# Annotated walk-through: a computed minibinder for a DUF7718 domain protein

The target is the DUF7718 domain-containing protein from Haladaptatus.

Target sequence: MAGPQNFEDNLGTWRGRTYLMAVRGTPDYFDPDDFSVNVYYKDAATESSIDIARVDTSHGYTHMDRLFRDPKDKKPVDWDIWEAIDHFEEYWPRYAKQFEKSWG

Starting binder sequence: SAEEKYEYLIELLERGRRDEAFRYIESLSPDEARYVAERLFERYVQPEEGDEEARRAQERLQAALGLSPDELRRFILRLISTAMRVARR

Predicted complex (target, then binder):
């Protein structure tokens, strides 16, 4: 399939921050060997992307990470790329709220 | 053909028949569902730059479903997810 190997979706706004979902699949989104689905926002002060949650296939298995926690806290999940996309489309506010609480 | 089934799916959506569209996808063979997912993505999620037919198609579905551009995109992603689940059977 010809086409870009990544796309982005605007999830919505929570307490003044706009959250985005970046999706990457190799070789594509429909039968990927490897993928990542990353939830983040752009910090206006630093112009940096701040990652809050991610599902990816690194390390030989699919896992979900909450990126504001202990890096060893990788939860294995039995999801394909489209299940990961669906999860964050539905539940992204949960992760935004957890992130906000972790920073006070 | 898979193309004819894609076109029928679009007809359902253009008539505002959301639930029927999801049920129709569930009835497809794995290969047909894969085809439909790829066509939906190419037309509604990441069309080629300057694709005027895609822009008009998006506007028709927005009007038919009463959705903003962002809402249509999310809705289409849900259709694609459903189709890919069928494709993996």
């Amino acid at each position: 399939m010809a086409g870009p190997q990544n796309f982005e979706d605007n999830l919505g706004t929570w307490r003044g921050r706009t959250y985005l979902m970046a999706v990457r699949g190799t070789p594509d989104y429909f039968d990927p060997d490897d993928f990542s689905v990353n939830v983040y926002y752009k910090d206006a002060a630093t112009e940096s992307s701040i990652d809050i949650a991610r599902v990816d296939t690194s390390h030989g298995y699919t896992h979900m990470d909450r990126l504001f926690r202990d890096p060893k806290d990788k939860k294995p999940v039995d999801w394909d790329i489209w299940e990961a996309i669906d999860h964050f489309e539905e539940y992204w506010p949960r992760y935004a709220k957890q992130f906000e609480k972790s920073w006070g | 053909s898979a193309e004819e089934k894609y076109e029928y799916l679009i007809e359902l959506l253009e008539r505002g028949r959301r639930d029927e569209a999801f049920r129709y996808i569930e009835s497809l063979s794995p290969d047909e569902a894969r085809y439909v997912a790829e066509r939906l993505f190419e037309r509604y999620v990441q069309p080629e730059e300057g694709d005027e037919e895609a822009r008009r198609a998006q506007e028709r579905l927005q009007a038919a479903l009463g959705l903003s551009p962002d809402e249509l995109r999310r809705f289409i992603l849900r259709l694609i997810s459903t189709a890919m689940r069928v494709a993996r059977r």

Structures and outcomes alike come from computation, and no experiment has tested any of them.

## Helices 3 and 5 against Phe7, Phe30 and Trp82

**Step 1** combined Arg34Glu/Leu77Met/Ile80Phe. In the starting design, the first reference, the binder's Arg34 on helix 3 lay against the target's Phe30. On helix 5, the binder's Leu77 touched the target's Phe7 and Trp82, and its Ile80 touched Trp82. The variant ranked far worse, so the reference stayed. The model could not settle on a reliable placement for the new side chains. The three changes came together, so none can be blamed alone, though altering two nonpolar contacts at once may have disturbed the fit around Trp82.

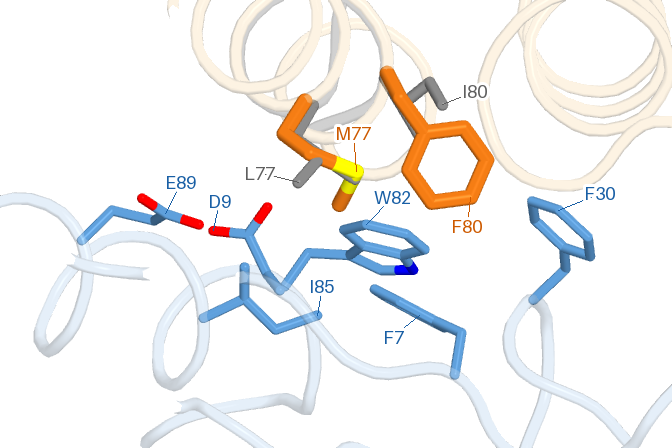
Leu77Met and Ile80Phe laid onto the earlier design's pose, near the target's Phe7, Phe30 and Trp82 (old side chains gray, new ones orange, target residues blue). In every panel, a dashed line is a polar contact in that particular model; some don't hold up in repeat predictions, and the text doesn't count them.

**Step 2** was a single change, Phe41Tyr, on helix 3. The binder's Phe41 sat among four target residues: Phe7, Tyr29, Phe30 and Trp82. The variant was inferior by the score, and the reference was kept. No trustworthy pose came out for Tyr41. Tyrosine keeps the aromatic ring but adds a polar hydroxyl, which probably suits this largely aromatic surrounding less well.

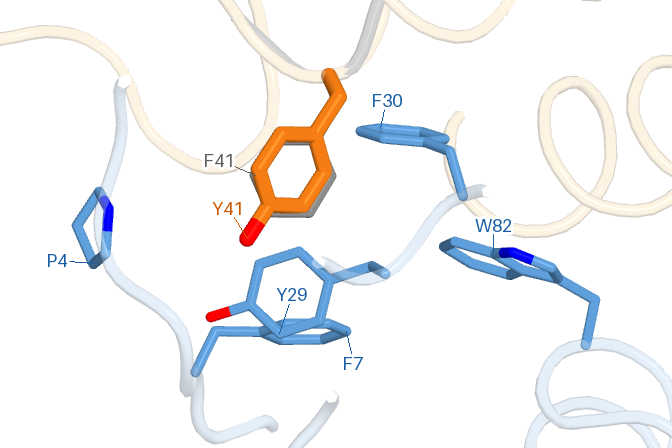
Phe41Tyr laid onto the earlier design's pose, with the target's Phe7, Tyr29, Phe30 and Trp82.

**Step 3** joined Arg34Met/Phe41Lys/Gln46Met. The binder's Arg34 and Phe41 had the contacts already described, while its Gln46, in the loop after helix 3, used its side chain to hydrogen-bond to the backbone of the target's Asn6. Predicted binding was greatly reduced, and the reference did not move. Again the model gave no dependable pose. A charged lysine among aromatic residues is a likely contributor, but the other two changes may share the cost.

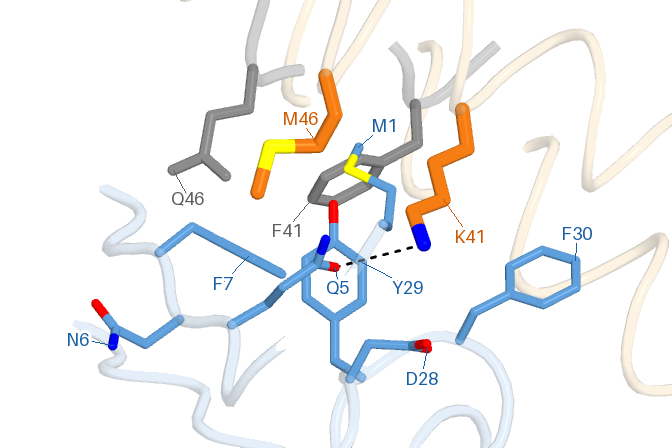
Phe41Lys and Gln46Met, with the target's Asn6, Phe7, Tyr29 and Phe30.

## Helix 5 beside Asp9 and Asn10

**Step 4** was Arg73Gln. The binder's Arg73 hydrogen-bonded to the backbone of the target's Glu8 and formed a salt bridge with the target's Asp9. The variant ranked better and became the new reference. Gln73 kept the bond to Glu8's backbone and exchanged the salt bridge for a hydrogen bond to Asp9. Nearby, the binder's Asp70 gained a hydrogen bond and packing with the target's Asn10. It seems that a polar, uncharged side chain can serve this spot, with the Asp70 contact perhaps adding to the gain.

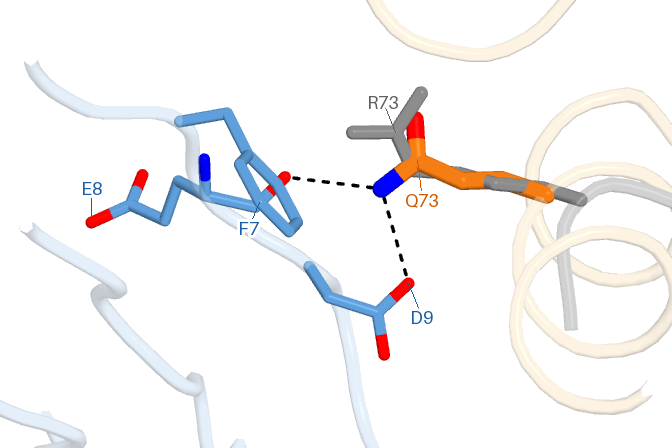
Arg73Gln, with the target's Phe7, Glu8 and Asp9.

## Helix 3 and the loop that follows it

**Step 5** was Glu48Phe, in the loop after helix 3, where the binder's Glu48 had no steady contact with the target. Predicted binding was essentially unchanged, and the reference stayed. Phe48 found no steady partner either. Elsewhere, the binder's Ala37 now packed on the target's Phe30, and its Gln46 hydrogen-bonded to the backbone of the target's Gln5, but these shifts brought no visible benefit.

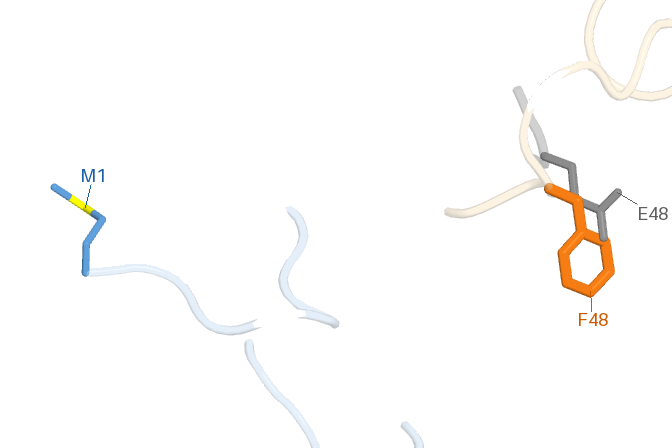
Glu48Phe, with the target's Met1.

**Step 6** brought in Glu38Ile/Phe41Ile/Ser81Arg. The binder's Glu38 rested against the target's Phe30, Phe41 held its aromatic cluster, and Ser81 on helix 5 touched the target's Asp86. This version scored far below the reference, which was retained. None of the new side chains was placed with confidence. Isoleucine is nonpolar like phenylalanine but has no ring, so the loss of aromaticity at position 41 may have mattered; the combination leaves that open.

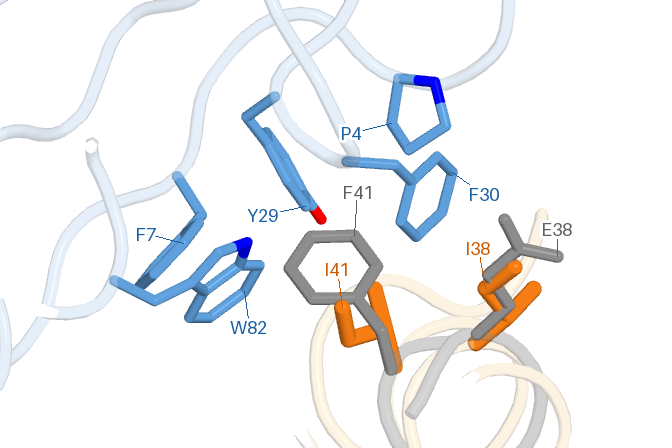
Phe41Ile and Glu38Ile, with the target's Phe7, Tyr29, Phe30 and Trp82.

**Step 7** tested Ala37Ile alone. The binder's Ala37, on helix 3, only grazed the target's Phe30. The variant was predicted to bind far more weakly, leaving the reference in place. The model lost its confident pose here too. Since this was the only change, the effect belongs to position 37, and the likeliest reason is size: isoleucine is much bulkier than alanine.

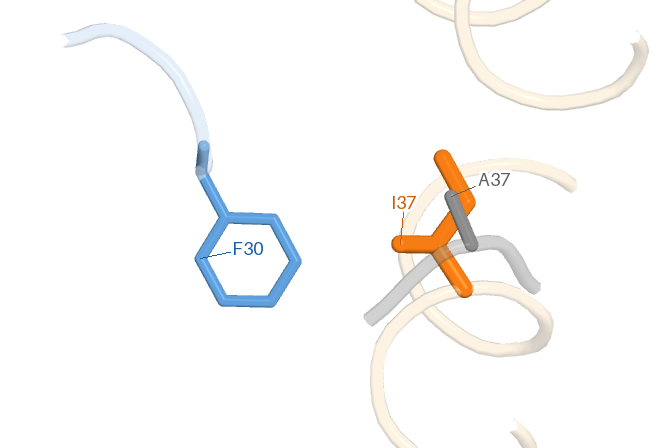
Ala37Ile, with the target's Phe30.

**Step 8** combined Arg34Tyr/Gln46His/Asp70Gln. In the reference, the binder's Arg34 packed on the target's Phe30, Gln46 bonded to Asn6's backbone, and Asp70 both bonded to and packed on Asn10. The result ranked far worse and was not carried forward. Tyr34 still packed on Phe30, but His46 had no steady contact, and Gln70 bonded to the backbone of the target's Leu11 instead of to Asn10. The binder's Gln73 and Arg74 also lost hydrogen bonds to the backbones of Glu8 and Asn10, while its Leu77 exchanged contact with Asp9 for contact with Ile85. The drop probably reflects this wider loss of polar contacts, which cannot be assigned to one change.

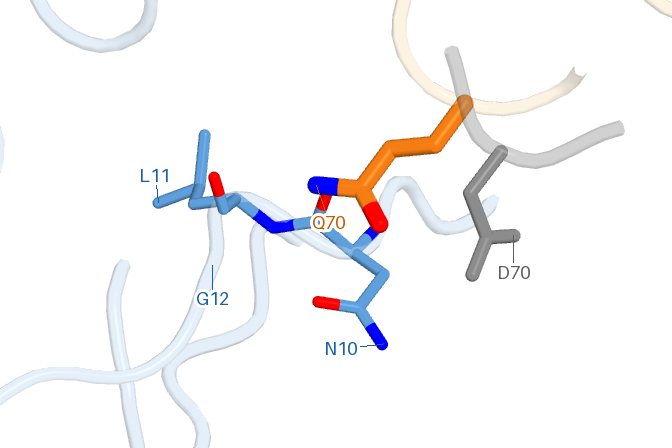
Asp70Gln, with the target's Asn10, Leu11 and Gly12.

**Step 9** returned to position 34 with Arg34Lys alone, replacing the arginine that packed on the target's Phe30. The variant scored level with the reference, which was kept. Lys34 made only glancing contact with the target's Phe30 and Asp31. Lysine preserves the positive charge, and the weaker contact with Phe30 apparently cost little.

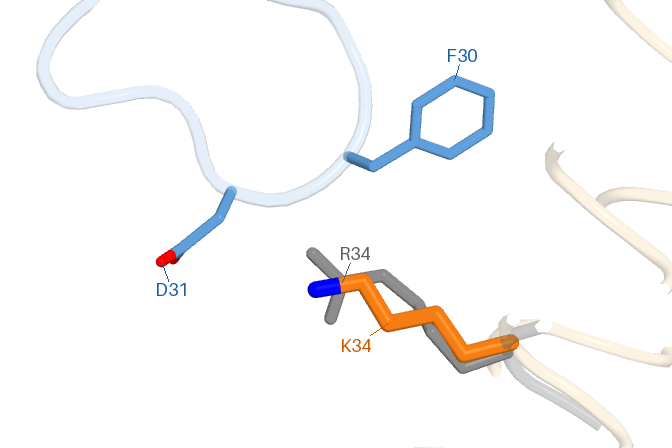
Arg34Lys, with the target's Phe30 and Asp31.

**Step 10** grouped Phe41Thr/Gln46Val/Gln73Arg. The binder's Phe41 held the aromatic cluster, Gln46 bonded to Asn6's backbone, and Gln73 bonded to Glu8's backbone and to Asp9. By the score the variant was far inferior, and the reference stood. Thr41 kept Tyr29 and Phe30 but lost Phe7 and Trp82; Val46 merely brushed the target's Phe7 and Tyr29. Arg73 recovered the salt bridge with Asp9, yet the binder's Asp70 lost its bond to Asn10 and its Leu77 lost Trp82. The smaller side chain at 41 probably filled the aromatic site poorly, though its share of the drop is unknown.

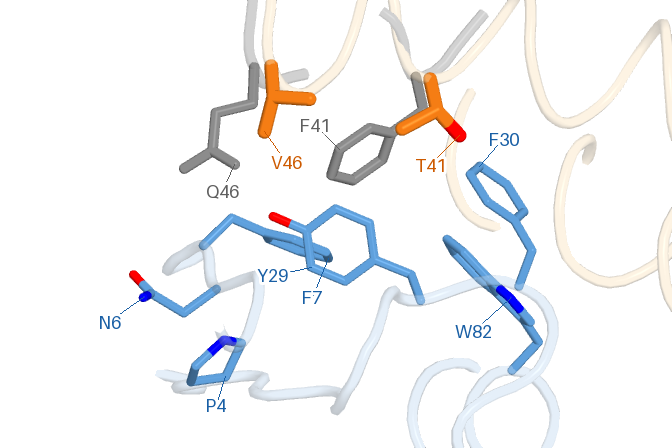
Phe41Thr and Gln46Val, with the target's Asn6, Phe7, Tyr29, Phe30 and Trp82.

## Helix 5 along Trp82, Asp86 and Asp80

**Step 11** was Ser81Ala. The binder's Ser81 packed on the target's Asp86. Predicted binding was improved, and this version became the reference. Ala81 touched Trp82 as well as Asp86. Around it, the binder's Arg78 formed a salt bridge with Asp86 and packed on Glu89, while its Arg74 packed on Leu11. A small nonpolar side chain plausibly suits the surface of Trp82 better than a polar one.

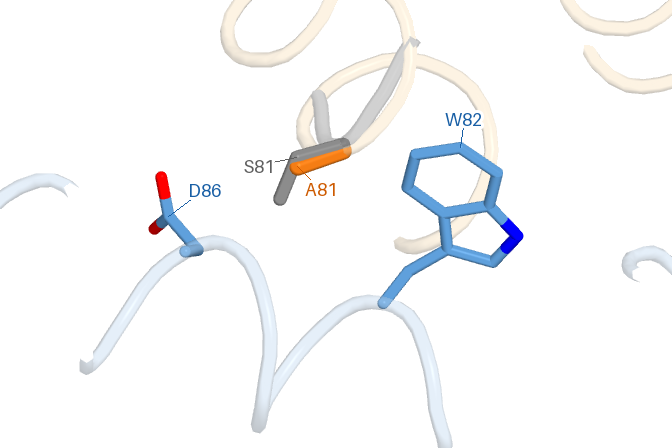
Ser81Ala, with the target's Trp82 and Asp86.

**Step 12** joined Ser27Thr/Tyr35Ala/Arg88Lys. The binder's Ser27 on helix 2 and Tyr35 on helix 3 had no steady target contact; Arg88, on helix 5, packed on the target's Asp80 and formed salt bridges with Asp80 and Glu83. The trio ranked better and replaced the reference. Thr27 and Ala35 still touched nothing steadily, and Lys88 kept both salt bridges while losing the packing on Asp80. The contacts do not explain the gain, nor do they show which change produced it.

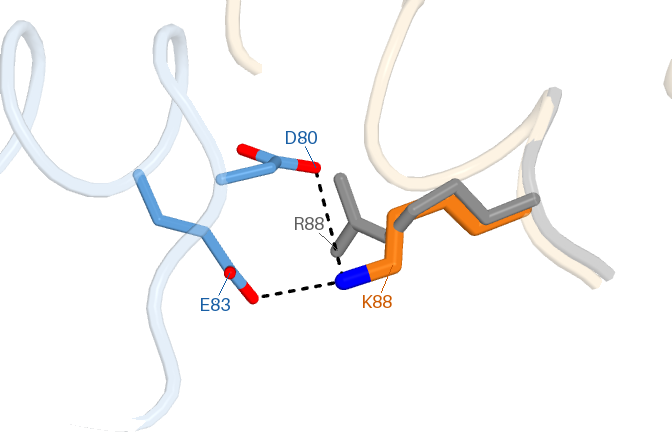
Arg88Lys, with the target's Asp80 and Glu83.

**Step 13** combined Ala37Val/Arg78Val/Met84Lys. The binder's Ala37 grazed the target's Phe30, Arg78 had its salt bridge with Asp86 and its packing on Glu89, and Met84 packed on Phe30 and Trp82. The variant was predicted to bind far more weakly, so the reference held. No firm pose emerged. Removing a positive charge near acidic residues and placing one beside aromatic residues could both have hurt, as could the added bulk at 37.

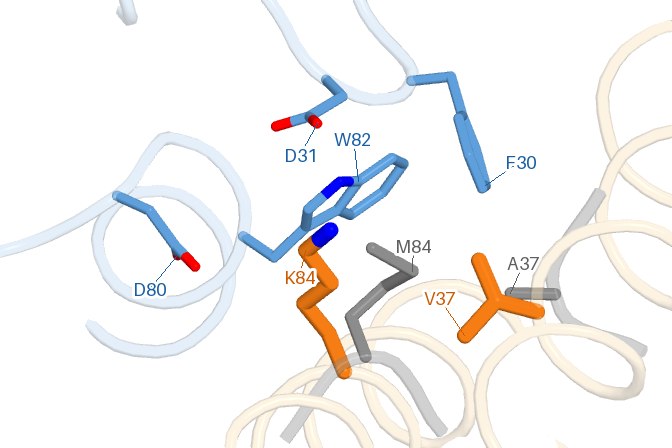
Met84Lys and Ala37Val, with the target's Phe30, Asp80 and Trp82.

## The binder's outer surface and the strand edge

**Step 14** was Arg17Glu, in a binder loop where Arg17 had no steady target contact. Its score matched the reference's, and nothing was carried forward. Glu17 made no steady contact either, so even a reversal of charge seems to matter little here.

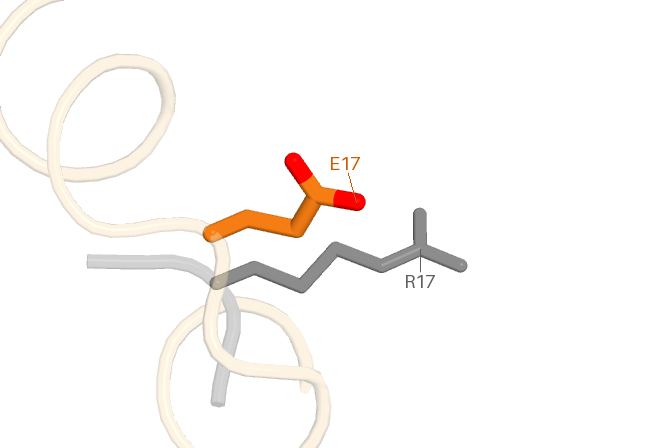
Arg17Glu, with no target residue close enough to be drawn.

**Step 15** was Arg55Glu, on helix 4, another place where the binder had no steady contact with the target. Predicted binding was unchanged to any useful degree, and the reference remained. Glu55 also stayed out of contact, which fits the flat result.

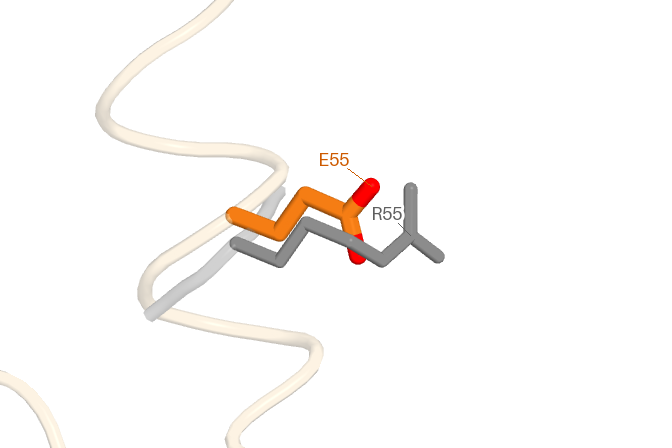
Arg55Glu, with no target residue close enough to be drawn.

**Step 16** grouped Gln46Leu/Asp70Pro/Lys88Val. The binder's Gln46 bonded to Asn6's backbone, Asp70 bonded to and packed on Asn10, and Lys88 held salt bridges with Asp80 and Glu83. The variant ranked far worse, and the reference was kept. Leu46 skimmed the target's Phe7 and Tyr29, Pro70 and Val88 made only faint contact with Asn10 and Asp80, and the original polar contacts were gone. The binder's Arg74 shifted to the backbones of Leu11 and Glu89 and a salt bridge with Glu89, evidently without making up the difference. Three nonpolar replacements at polar contacts probably cost too much together.

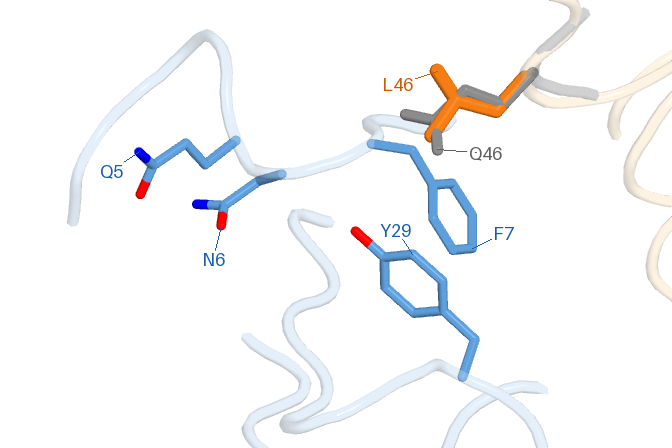
Gln46Leu, with the target's Gln5, Asn6, Phe7 and Tyr29.

**Step 17** joined Asp19Glu/Glu49Pro/Glu52Arg, on helix 2, in the loop after helix 3 and on helix 4. None of the three original binder residues steadily touched the target. The variant ranked about equal to the reference, which did not change. The new residues made no steady contacts, in keeping with that result.

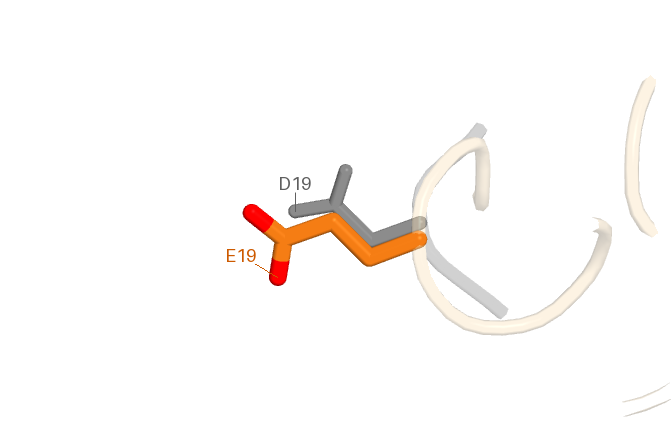
Asp19Glu, with no target residue close enough to be drawn.

**Step 18** was Ile76Ala, on helix 5, where the binder's Ile76 had no steady target contact. The score was about the same, and the reference was retained. Ala76 also lacked a steady contact, and although the binder's Lys88 now packed on the target's Asp80, this brought no clear gain.

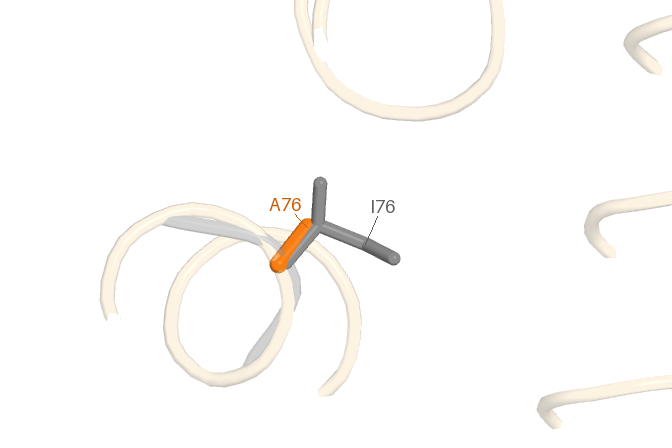
Ile76Ala, with no target residue close enough to be drawn.

The best design overall was therefore the version from step 12, carrying Arg73Gln, Ser81Ala and Ser27Thr/Tyr35Ala/Arg88Lys. It ranked far better than the starting design.

Final binder sequence: SAEEKYEYLIELLERGRRDEAFRYIETLSPDEARAVAERLFERYVQPEEGDEEARRAQERLQAALGLSPDELQRFILRLIATAMRVAKR

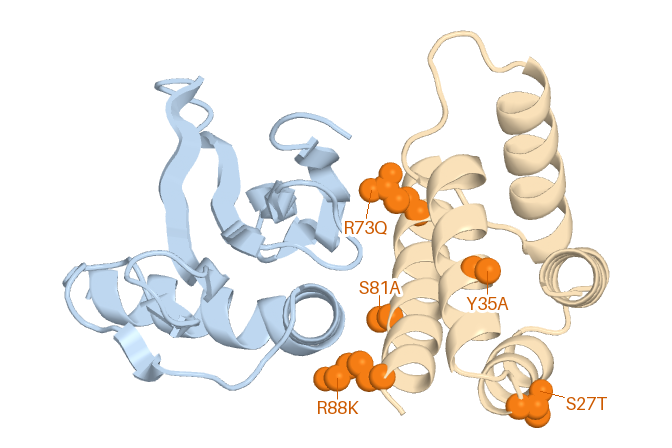
The whole final complex, target pale blue and binder pale orange, with the side chains that differ from the start as orange spheres.

## What this target wants from a binder

The predictions favor a nonpolar core with polar contacts around it. The binder's position 41 matters most clearly: phenylalanine meets the target's Phe7, Tyr29, Phe30 and Trp82, and even tyrosine alone ranked worse. Val45, Leu77, Ile80 and Met84 extend this nonpolar surface; changes at the last three appeared only in failing combinations, so their separate weights are unknown. Position 37 should stay small.

At the strand edge, glutamine at 73 was favored over arginine when tested alone. Gln46 and Asp70 make polar contacts with Asn6 and Asn10, and every combination that replaced either ranked far worse, although none isolated them. Along helix 5, alanine at 81 suits Trp82, and positive charges at 78 and 88 face the acidic Asp80, Glu83 and Asp86. The evidence for those charges also comes from combined changes.

Position 34 accepts lysine in place of arginine. Changes at positions 17, 48, 55 and 76, which lie out of steady contact, made little difference. The things to avoid are polar or charged groups in the aromatic cluster, extra bulk at 37, and the loss of several polar contacts at once.